Biochemist: The target is the bacterial ribosomal-processing cysteine protease Prp: MIRIATNGLTACQITGHAGYAPKGSDIVCAAVTGIWIGLGFSLEAHSDCLIDVKEIDDGYTMTISHPDASSDLLMKAFITSVSVIADSYPKHIKVITS

The starting nanobody is: QVQLQESGGGLVQAGGSLRLSCAASGTDFIILRMGWYRQAPGKERELVAGITSRGSAIYADSVKSRFTISRDNAKNTVYLQMNSLKPEDTAVYYCAALVFDEVFRLYWGQGTQVTVSS

A model of the two together, with the target as the first chain:
């Protein structure tokens, strides 16, 4: 199961694996990975915030400092996008907002 | 793999100027935003300035109007022009870059010493 934890605006963490299909054929993992990559490049293109990314045991954390209106909107868009995937594959993805 | 190499540090008297440079080298990567951080003895590493690949910059309040960050995307190099230097600016200065090479990763240089004497 992929677990996505977020405070809504300035931090998110992705851990685990979807376990939907074998590596290389897992469309659930590919969807989440694409949305994650899209977030990072969208922040670079459209926001002046600072981004810190750290590897952890089973995934990554992304932390935003000096947030702006663009980073707030992009984080909301990210959460919306992964929540849509979690709704379609509830056995494989969970989104936790704190 | 990305390597960051800082240069331009040294000893300067208060009121003086220094220009730091940091060049990124390596293959098969995309460099996003870059920045400068500093760490004085016994203190935590702190932001000095950051700059996006679009050239938009942010600064710590303590260095605003005195320091200017810039970058040359063709050379993968970031610069820090430090003017009106104070003894409080004495620290090791570190270059940082957010890089994508299948994953996002924050890379750090080895640091360059800046010493401002009164």
């Amino acid at each position: 199961m992929i677990r996505i934890a977020t405070n809504g605006l300035t931090a998110c963490q992705i851990t685990g694996h979807a376990g939907y299909a074998p590596k290389g054929s897992d469309i659930v993992c590919a969807a989440v990975t694409g949305i994650w990559i899209g977030l990072g490049f969208s922040l670079e293109a459209h926001s002046d915030c600072l981004i810190d990314v750290k590897e952890i045991d089973d995934g990554y954390t992304m932390t935003i400092s000096h947030p702006d209106a663009s980073s707030d909107l992009l984080m909301k868009a990210f959460i919306t996008s992964v929540s849509v995937i979690a709704d379609s594959y509830p056995k494989h993805i969970k989104v936790i907002t704190s | 793999q990305v390597q960051l190499q800082e240069s331009g540090g040294g000893l300067v008297q208060a009121g003086g100027s220094l220009r730091l440079s940091c060049a990124a080298s390596g293959t098969d990567f995309i460099i996003l935003r870059m920045g400068w951080y500093r760490q004085a003895p016994g203190k935590e590493r702190e932001l000095v300035a950051g700059i996006t690949s679009r050239g938009s910059a942010i600064y710590a309040d303590s260095v605003k109007s005195r320091f200017t960050i810039s970058r040359d995307n063709a050379k993968n190099t970031v610069y820090l022009q430090m003017n009106s230097l104070k003894p409080e600016d004495t620290a090791v200065y570190y270059c940082a870059a957010l890089v994508f090479d299948e994953v996002f990763r924050l890379y750090w240089g080895q640091g360059t010493q800046v010493t401002v004497s009164s």

Where do they meet?

Structural biologist: At a target surface with a hydrophobic stretch, including Trp36, Ile37, Phe41 and Val53, and a polar stretch from Glu44 through the loop carrying Asp48. The binder's CDR3 covers the first, and CDR1 and CDR2 reach the second. Numbering is sequential along each chain. Every structure and effect on binding here is a model's prediction, not a measurement. The parent means the best design so far.

Biochemist: What does Val103Thr/Leu106Arg do in CDR3?

Structural biologist: Predicted affinity decreases. Arg106 gains a salt bridge to target Asp52 and a hydrogen bond to the Ile51 backbone, but polar Thr103 only grazes target Tyr60, where valine packed. Binder Arg54 also loses its bond to the target's Glu44 backbone. The losses may outweigh the gains.

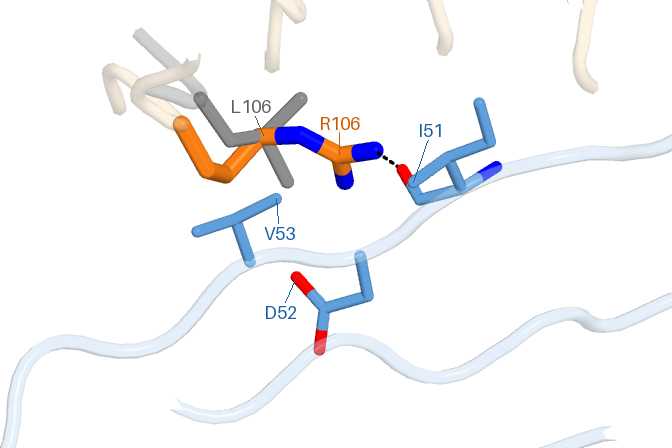
Leu106Arg beside target Ile51, Asp52 and Val53, with the old side chain gray, the new one orange and target residues blue. Dashes in these pictures mark polar contacts in a single prediction; only those that persist from model to model count as bonds in the text.

Biochemist: And Arg33Val/Ser53His/Ile58Tyr?

Structural biologist: It is far inferior by the score, with no reliable placement. In the parent, Arg33 in CDR1 and Ser53 in CDR2 both bond to target Glu44, and Ile58 rests against target Leu50 and His66. Disturbing both Glu44 partners could be costly.

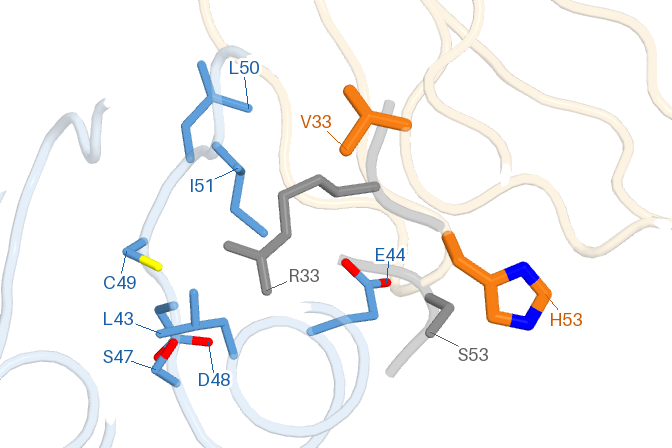
Arg33Val and Ser53His near target Glu44, Ser47 and Cys49.

Biochemist: What about Arg33Asn/Ile58Asn/Arg105His/Leu106Arg?

Structural biologist: This variant is superior by the score and becomes the parent. Asn33 gives up arginine's salt bridge to target Glu44, instead touching Leu50 and bonding to the Ile51 backbone. Asn58 bonds to the target's Asp48 backbone. His105 loses the salt bridge to target Glu55, while Arg106 again engages Ile51 and Asp52. Amides suit exposed backbone, though no edit can be credited alone.

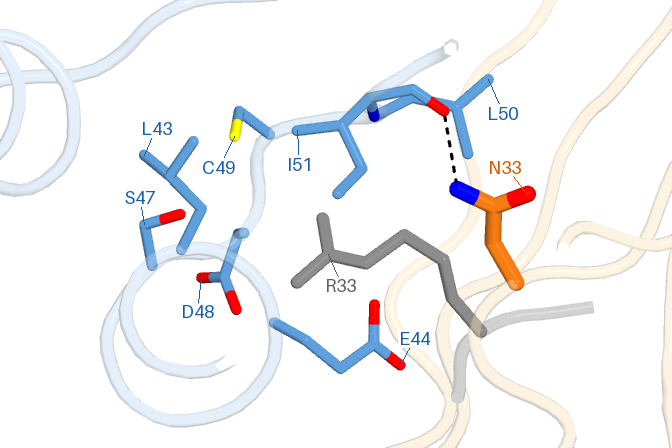
Arg33Asn near target Glu44, Leu50 and Ile51.

Biochemist: How does Leu32Arg/Asn33Ser/Thr52Leu/Tyr59Gly fare?

Structural biologist: It is much less likely to bind, by the model. Arg32 adds a salt bridge to target Glu44, and in CDR2, Leu52 and Gly59 reach target Leu50 and His66. However, the shorter Ser33 holds no lasting contact, binder Ile30 leaves target Phe41, and binder Ser53 loses its backbone bond to Glu44. The new contacts apparently cannot compensate.

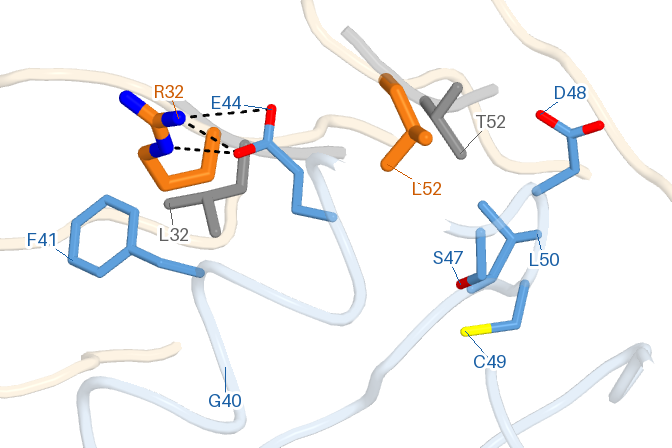
Leu32Arg and Thr52Leu near target Phe41, Glu44 and Leu50.

Biochemist: And Leu32Ile/Phe100Leu?

Structural biologist: Predicted affinity decreases sharply. Ile32 still meets target Phe41 and Glu44, and Leu100 still meets Ile37 and Phe41, although binder Phe104 loses touch with Phe41. An aromatic ring at 100 may fit better, but the contacts hardly explain so large a drop.

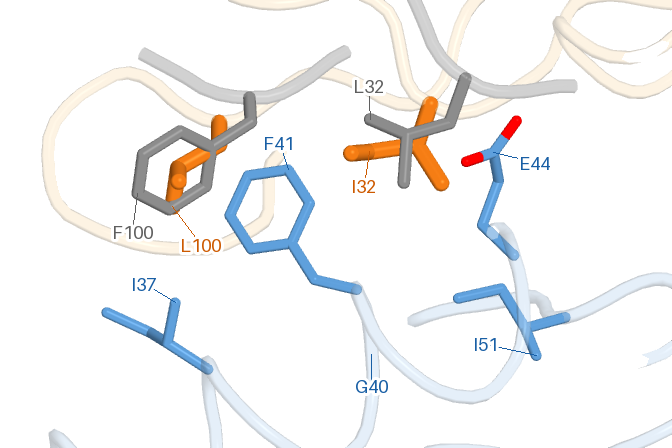
Leu32Ile and Phe100Leu beside target Ile37, Phe41 and Glu44.

Biochemist: What comes of Leu98Met/Phe100Tyr/His105Arg in CDR3?

Structural biologist: The combination is computed to be favorable and is carried forward. Flexible Met98 lies along the target strand, adding Asp52 to leucine's contacts with Ile51 and Val53. Tyr100 keeps a ring against target Ile37 and Phe41, and the restored Arg105 finds no stable partner. Methionine's reach may help, but it is not tested alone.

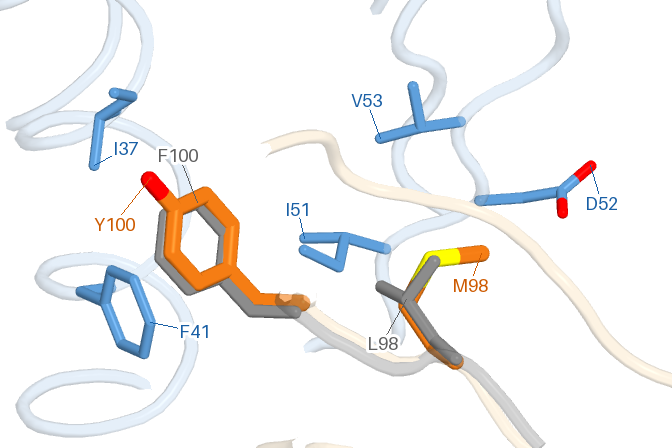
Leu98Met and Phe100Tyr with target Ile37, Phe41 and Ile51 to Val53.

Biochemist: And Leu32His/Asn33Trp/Gly50Tyr/Met98Trp?

Structural biologist: Binding becomes far less likely, by the model, which cannot settle on a complex. In the parent, Asn33 and Met98 lie against target Ile51, Leu32 meets Glu44, and binder Gly50 skims target Leu50. Rings at all these positions probably crowd the interface.

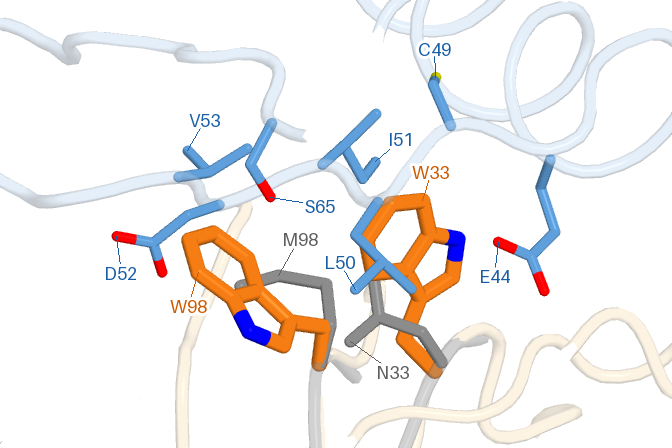
Asn33Trp and Met98Trp overlaid on the parent's pose near target Leu50 to Val53.

Biochemist: How about Leu32Tyr/Ser56Lys/Arg106His?

Structural biologist: That is computed to be strongly unfavorable, and its docking is uncertain. It replaces Leu32 beside target Glu44, the Ser56 that bonds to target Asp48, and the Arg106 paired with target Asp52. Histidine, shorter and mostly neutral, is probably a poor substitute in that salt bridge.

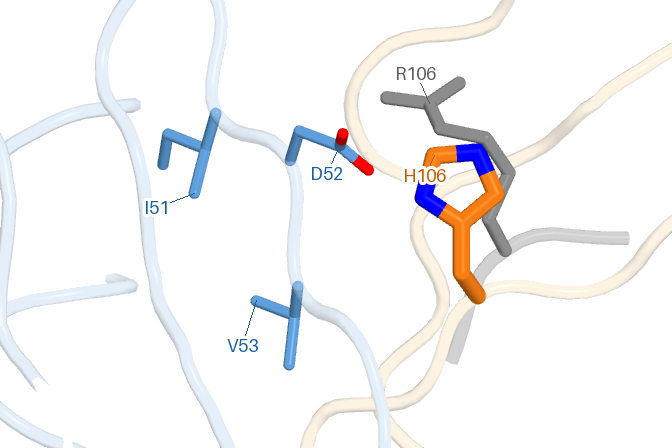
Arg106His beside target Ile51, Asp52 and Val53.

Biochemist: What happens with Ile30Arg/Gly50Ala/Arg54Trp?

Structural biologist: Predicted affinity falls steeply, and no dependable arrangement emerges. The parent's Arg54 in CDR2 pairs with target Asp48 and bonds to the Ala45 and Ser47 backbone, a network tryptophan is unlikely to reproduce. Arg30 also brings charge where isoleucine met target Phe41, and Ala50 adds bulk near target Leu50.

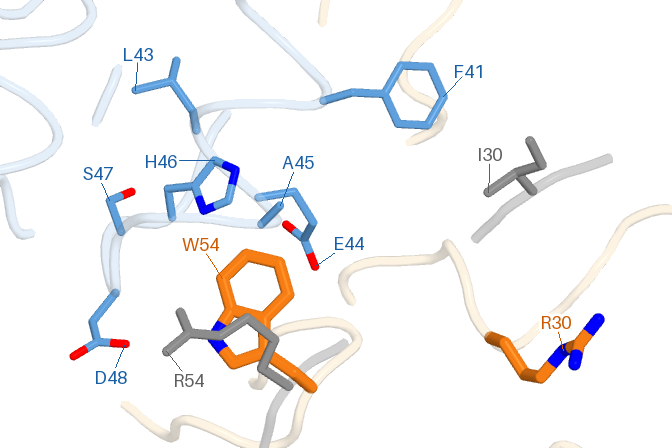
Arg54Trp and Ile30Arg overlaid on the parent's pose near target Phe41, Ala45 and Asp48.

Biochemist: And Leu32Arg/Ser53Arg/Tyr59Leu/Phe104Pro?

Structural biologist: By the score it is greatly inferior, and the binder shifts position. Phe104 spanned target Trp36, Ile37, Gly40, Phe41, Val53 and Met62, whereas proline keeps only Trp36, Ile37 and Met62. Arg53 bonds to target backbone in place of serine's grip on Glu44, while Arg32 and Leu59 offer little contact. Underfilling the hydrophobic patch plausibly contributes.

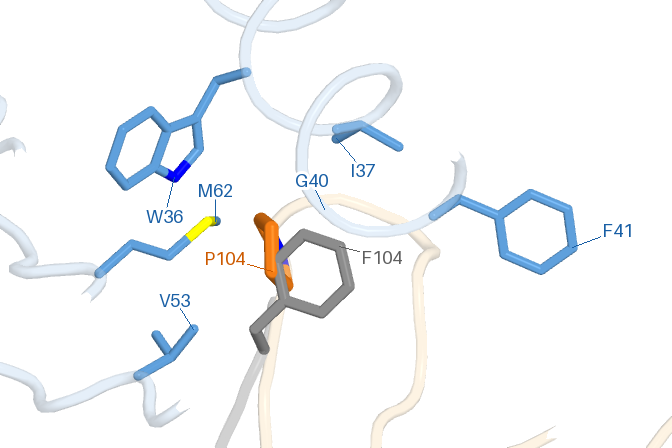
Phe104Pro among target Trp36, Ile37, Phe41 and Met62.

Biochemist: What does Asn58Pro/Tyr100Gly give?

Structural biologist: A large decrease in predicted affinity. Pro58 touches target Leu50 and His66 but cannot donate asparagine's hydrogen bond to the Asp48 backbone. Gly100, lacking a side chain, loses target Ile37 and only brushes Phe41. Either loss could matter.

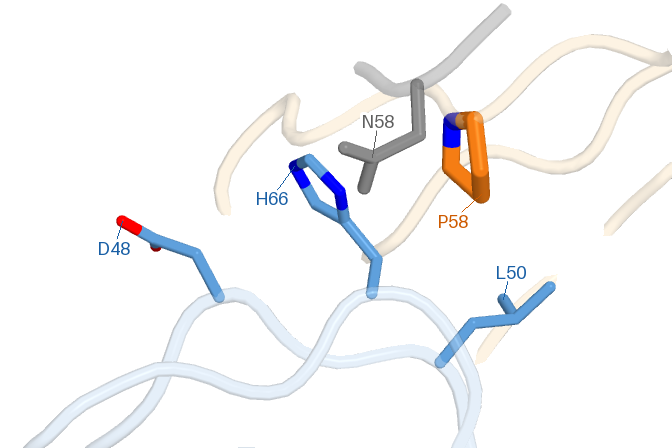
Asn58Pro near target Asp48, Leu50 and His66.

Biochemist: And Asn33Met/Arg54Tyr/Phe104Tyr?

Structural biologist: The model finds it far less likely to bind and cannot place it with confidence. The edits remove the side chains that bond to the target's Ile51 backbone and pair with Asp48. Tyr104 also brings a hydroxyl to the hydrophobic patch, where burial could be costly.

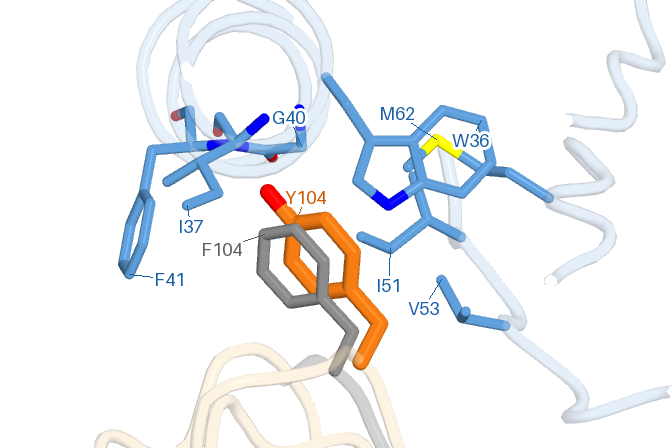
Phe104Tyr overlaid on the parent's pose among target Trp36, Phe41, Val53 and Met62.

Biochemist: What about Asn58His/Glu102Gly?

Structural biologist: Predicted affinity increases, making this the parent. His58 keeps the bond to the target's Asp48 backbone and the His66 contact, and adds Leu50. Binder Asn33 gains a backbone bond to target Glu44, and binder Arg54 reaches His46. Position 102 has no persistent contact either way, but glycine might relax CDR3 or ease repulsion from this acidic surface, so the credit is unresolved.

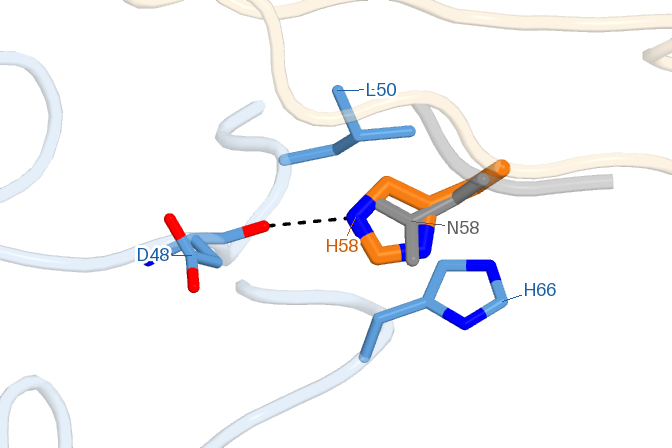
Asn58His near target Asp48, Leu50 and His66.

Biochemist: And Ile30Val/Phe104Leu?

Structural biologist: The pair is computed to be unfavorable. Val30 still touches target Phe41, but Leu104 retains only target Val53 from the patch phenylalanine covered. Binder Arg106 draws closer to the target strand, apparently too little to offset the missing ring.

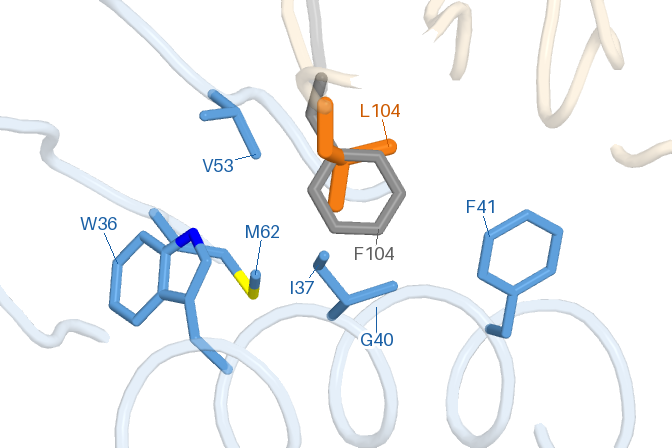
Phe104Leu among target Trp36, Phe41, Val53 and Met62.

Biochemist: How does Ile30Gly/Thr52Ser/Phe104Tyr do?

Structural biologist: It is far inferior by the score, with no trustworthy binding geometry. Gly30 removes a side chain that met target Phe41, and Ser52 trims one that only skirted the target's Asp48 loop. Tyr104 again accompanies a steep drop, which makes its hydroxyl suspect, though it never appears alone.

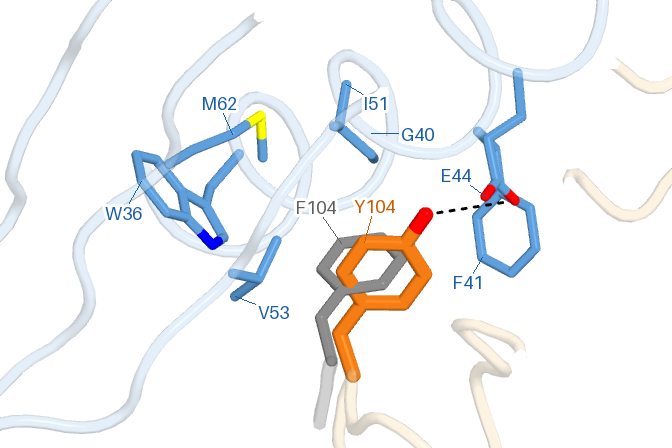
Phe104Tyr near target Trp36, Phe41, Val53 and Met62.

Biochemist: And Ile30Phe/Ser53Arg?

Structural biologist: That variant is less likely to bind, by the model. Phe30 preserves the contact with target Phe41. Arg53 lies against target Glu44 but loses serine's hydrogen bonds, and binder Asn33 loses its bond there too. Opposite charge seems no substitute for a well-placed small donor.

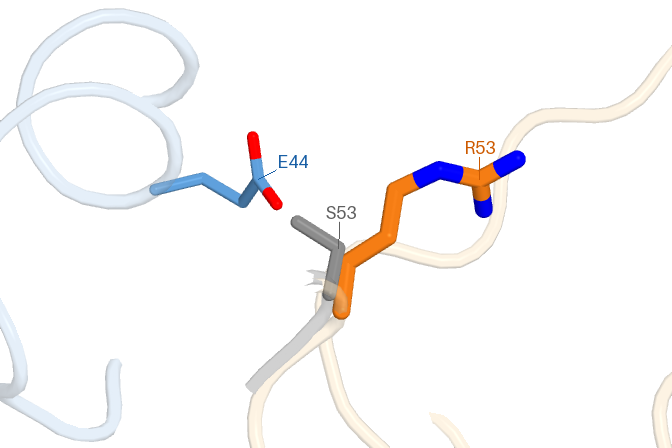
Ser53Arg beside target Glu44.

Biochemist: Which design is best overall?

Structural biologist: The one carrying Arg33Asn/Ile58His/Leu98Met/Phe100Tyr/Glu102Gly/Leu106Arg. It is far superior to the start by the score, and its interface is predicted with confidence: QVQLQESGGGLVQAGGSLRLSCAASGTDFIILNMGWYRQAPGKERELVAGITSRGSAHYADSVKSRFTISRDNAKNTVYLQMNSLKPEDTAVYYCAAMVYDGVFRRYWGQGTQVTVSS

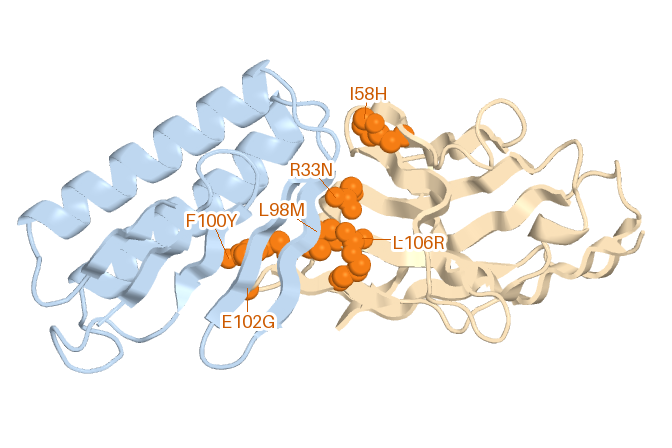
The whole final complex, with the target pale blue, the binder pale orange and side chains that differ from the start as orange spheres.

Biochemist: What does this target want from a binder?

Structural biologist: The predictions favor aromatic cover on its hydrophobic face: binder Phe104 across the patch from target Trp36 to Met62, and a ring at 100 against target Ile37 and Phe41. Nonpolar side chains support these, with Ile30 and Leu32 at target Phe41, Met98 along the Ile51 strand, and Val103 at target Tyr60.

On the polar side, they favor compact hydrogen bonders: Asn33 for the target's Ile51 backbone, Ser53 for Glu44, and Ser56 and His58 for Asp48. Binder Arg54 and Arg106 supply positive charge for target Asp48 and Asp52.

Since the edits come in groups, the cautions are inferences. The predictions argue against shrinking Phe104 or adding a hydroxyl to it, losing the ring at 100, replacing Leu32 or Arg54, and putting bulky side chains at binder positions 50 and 53.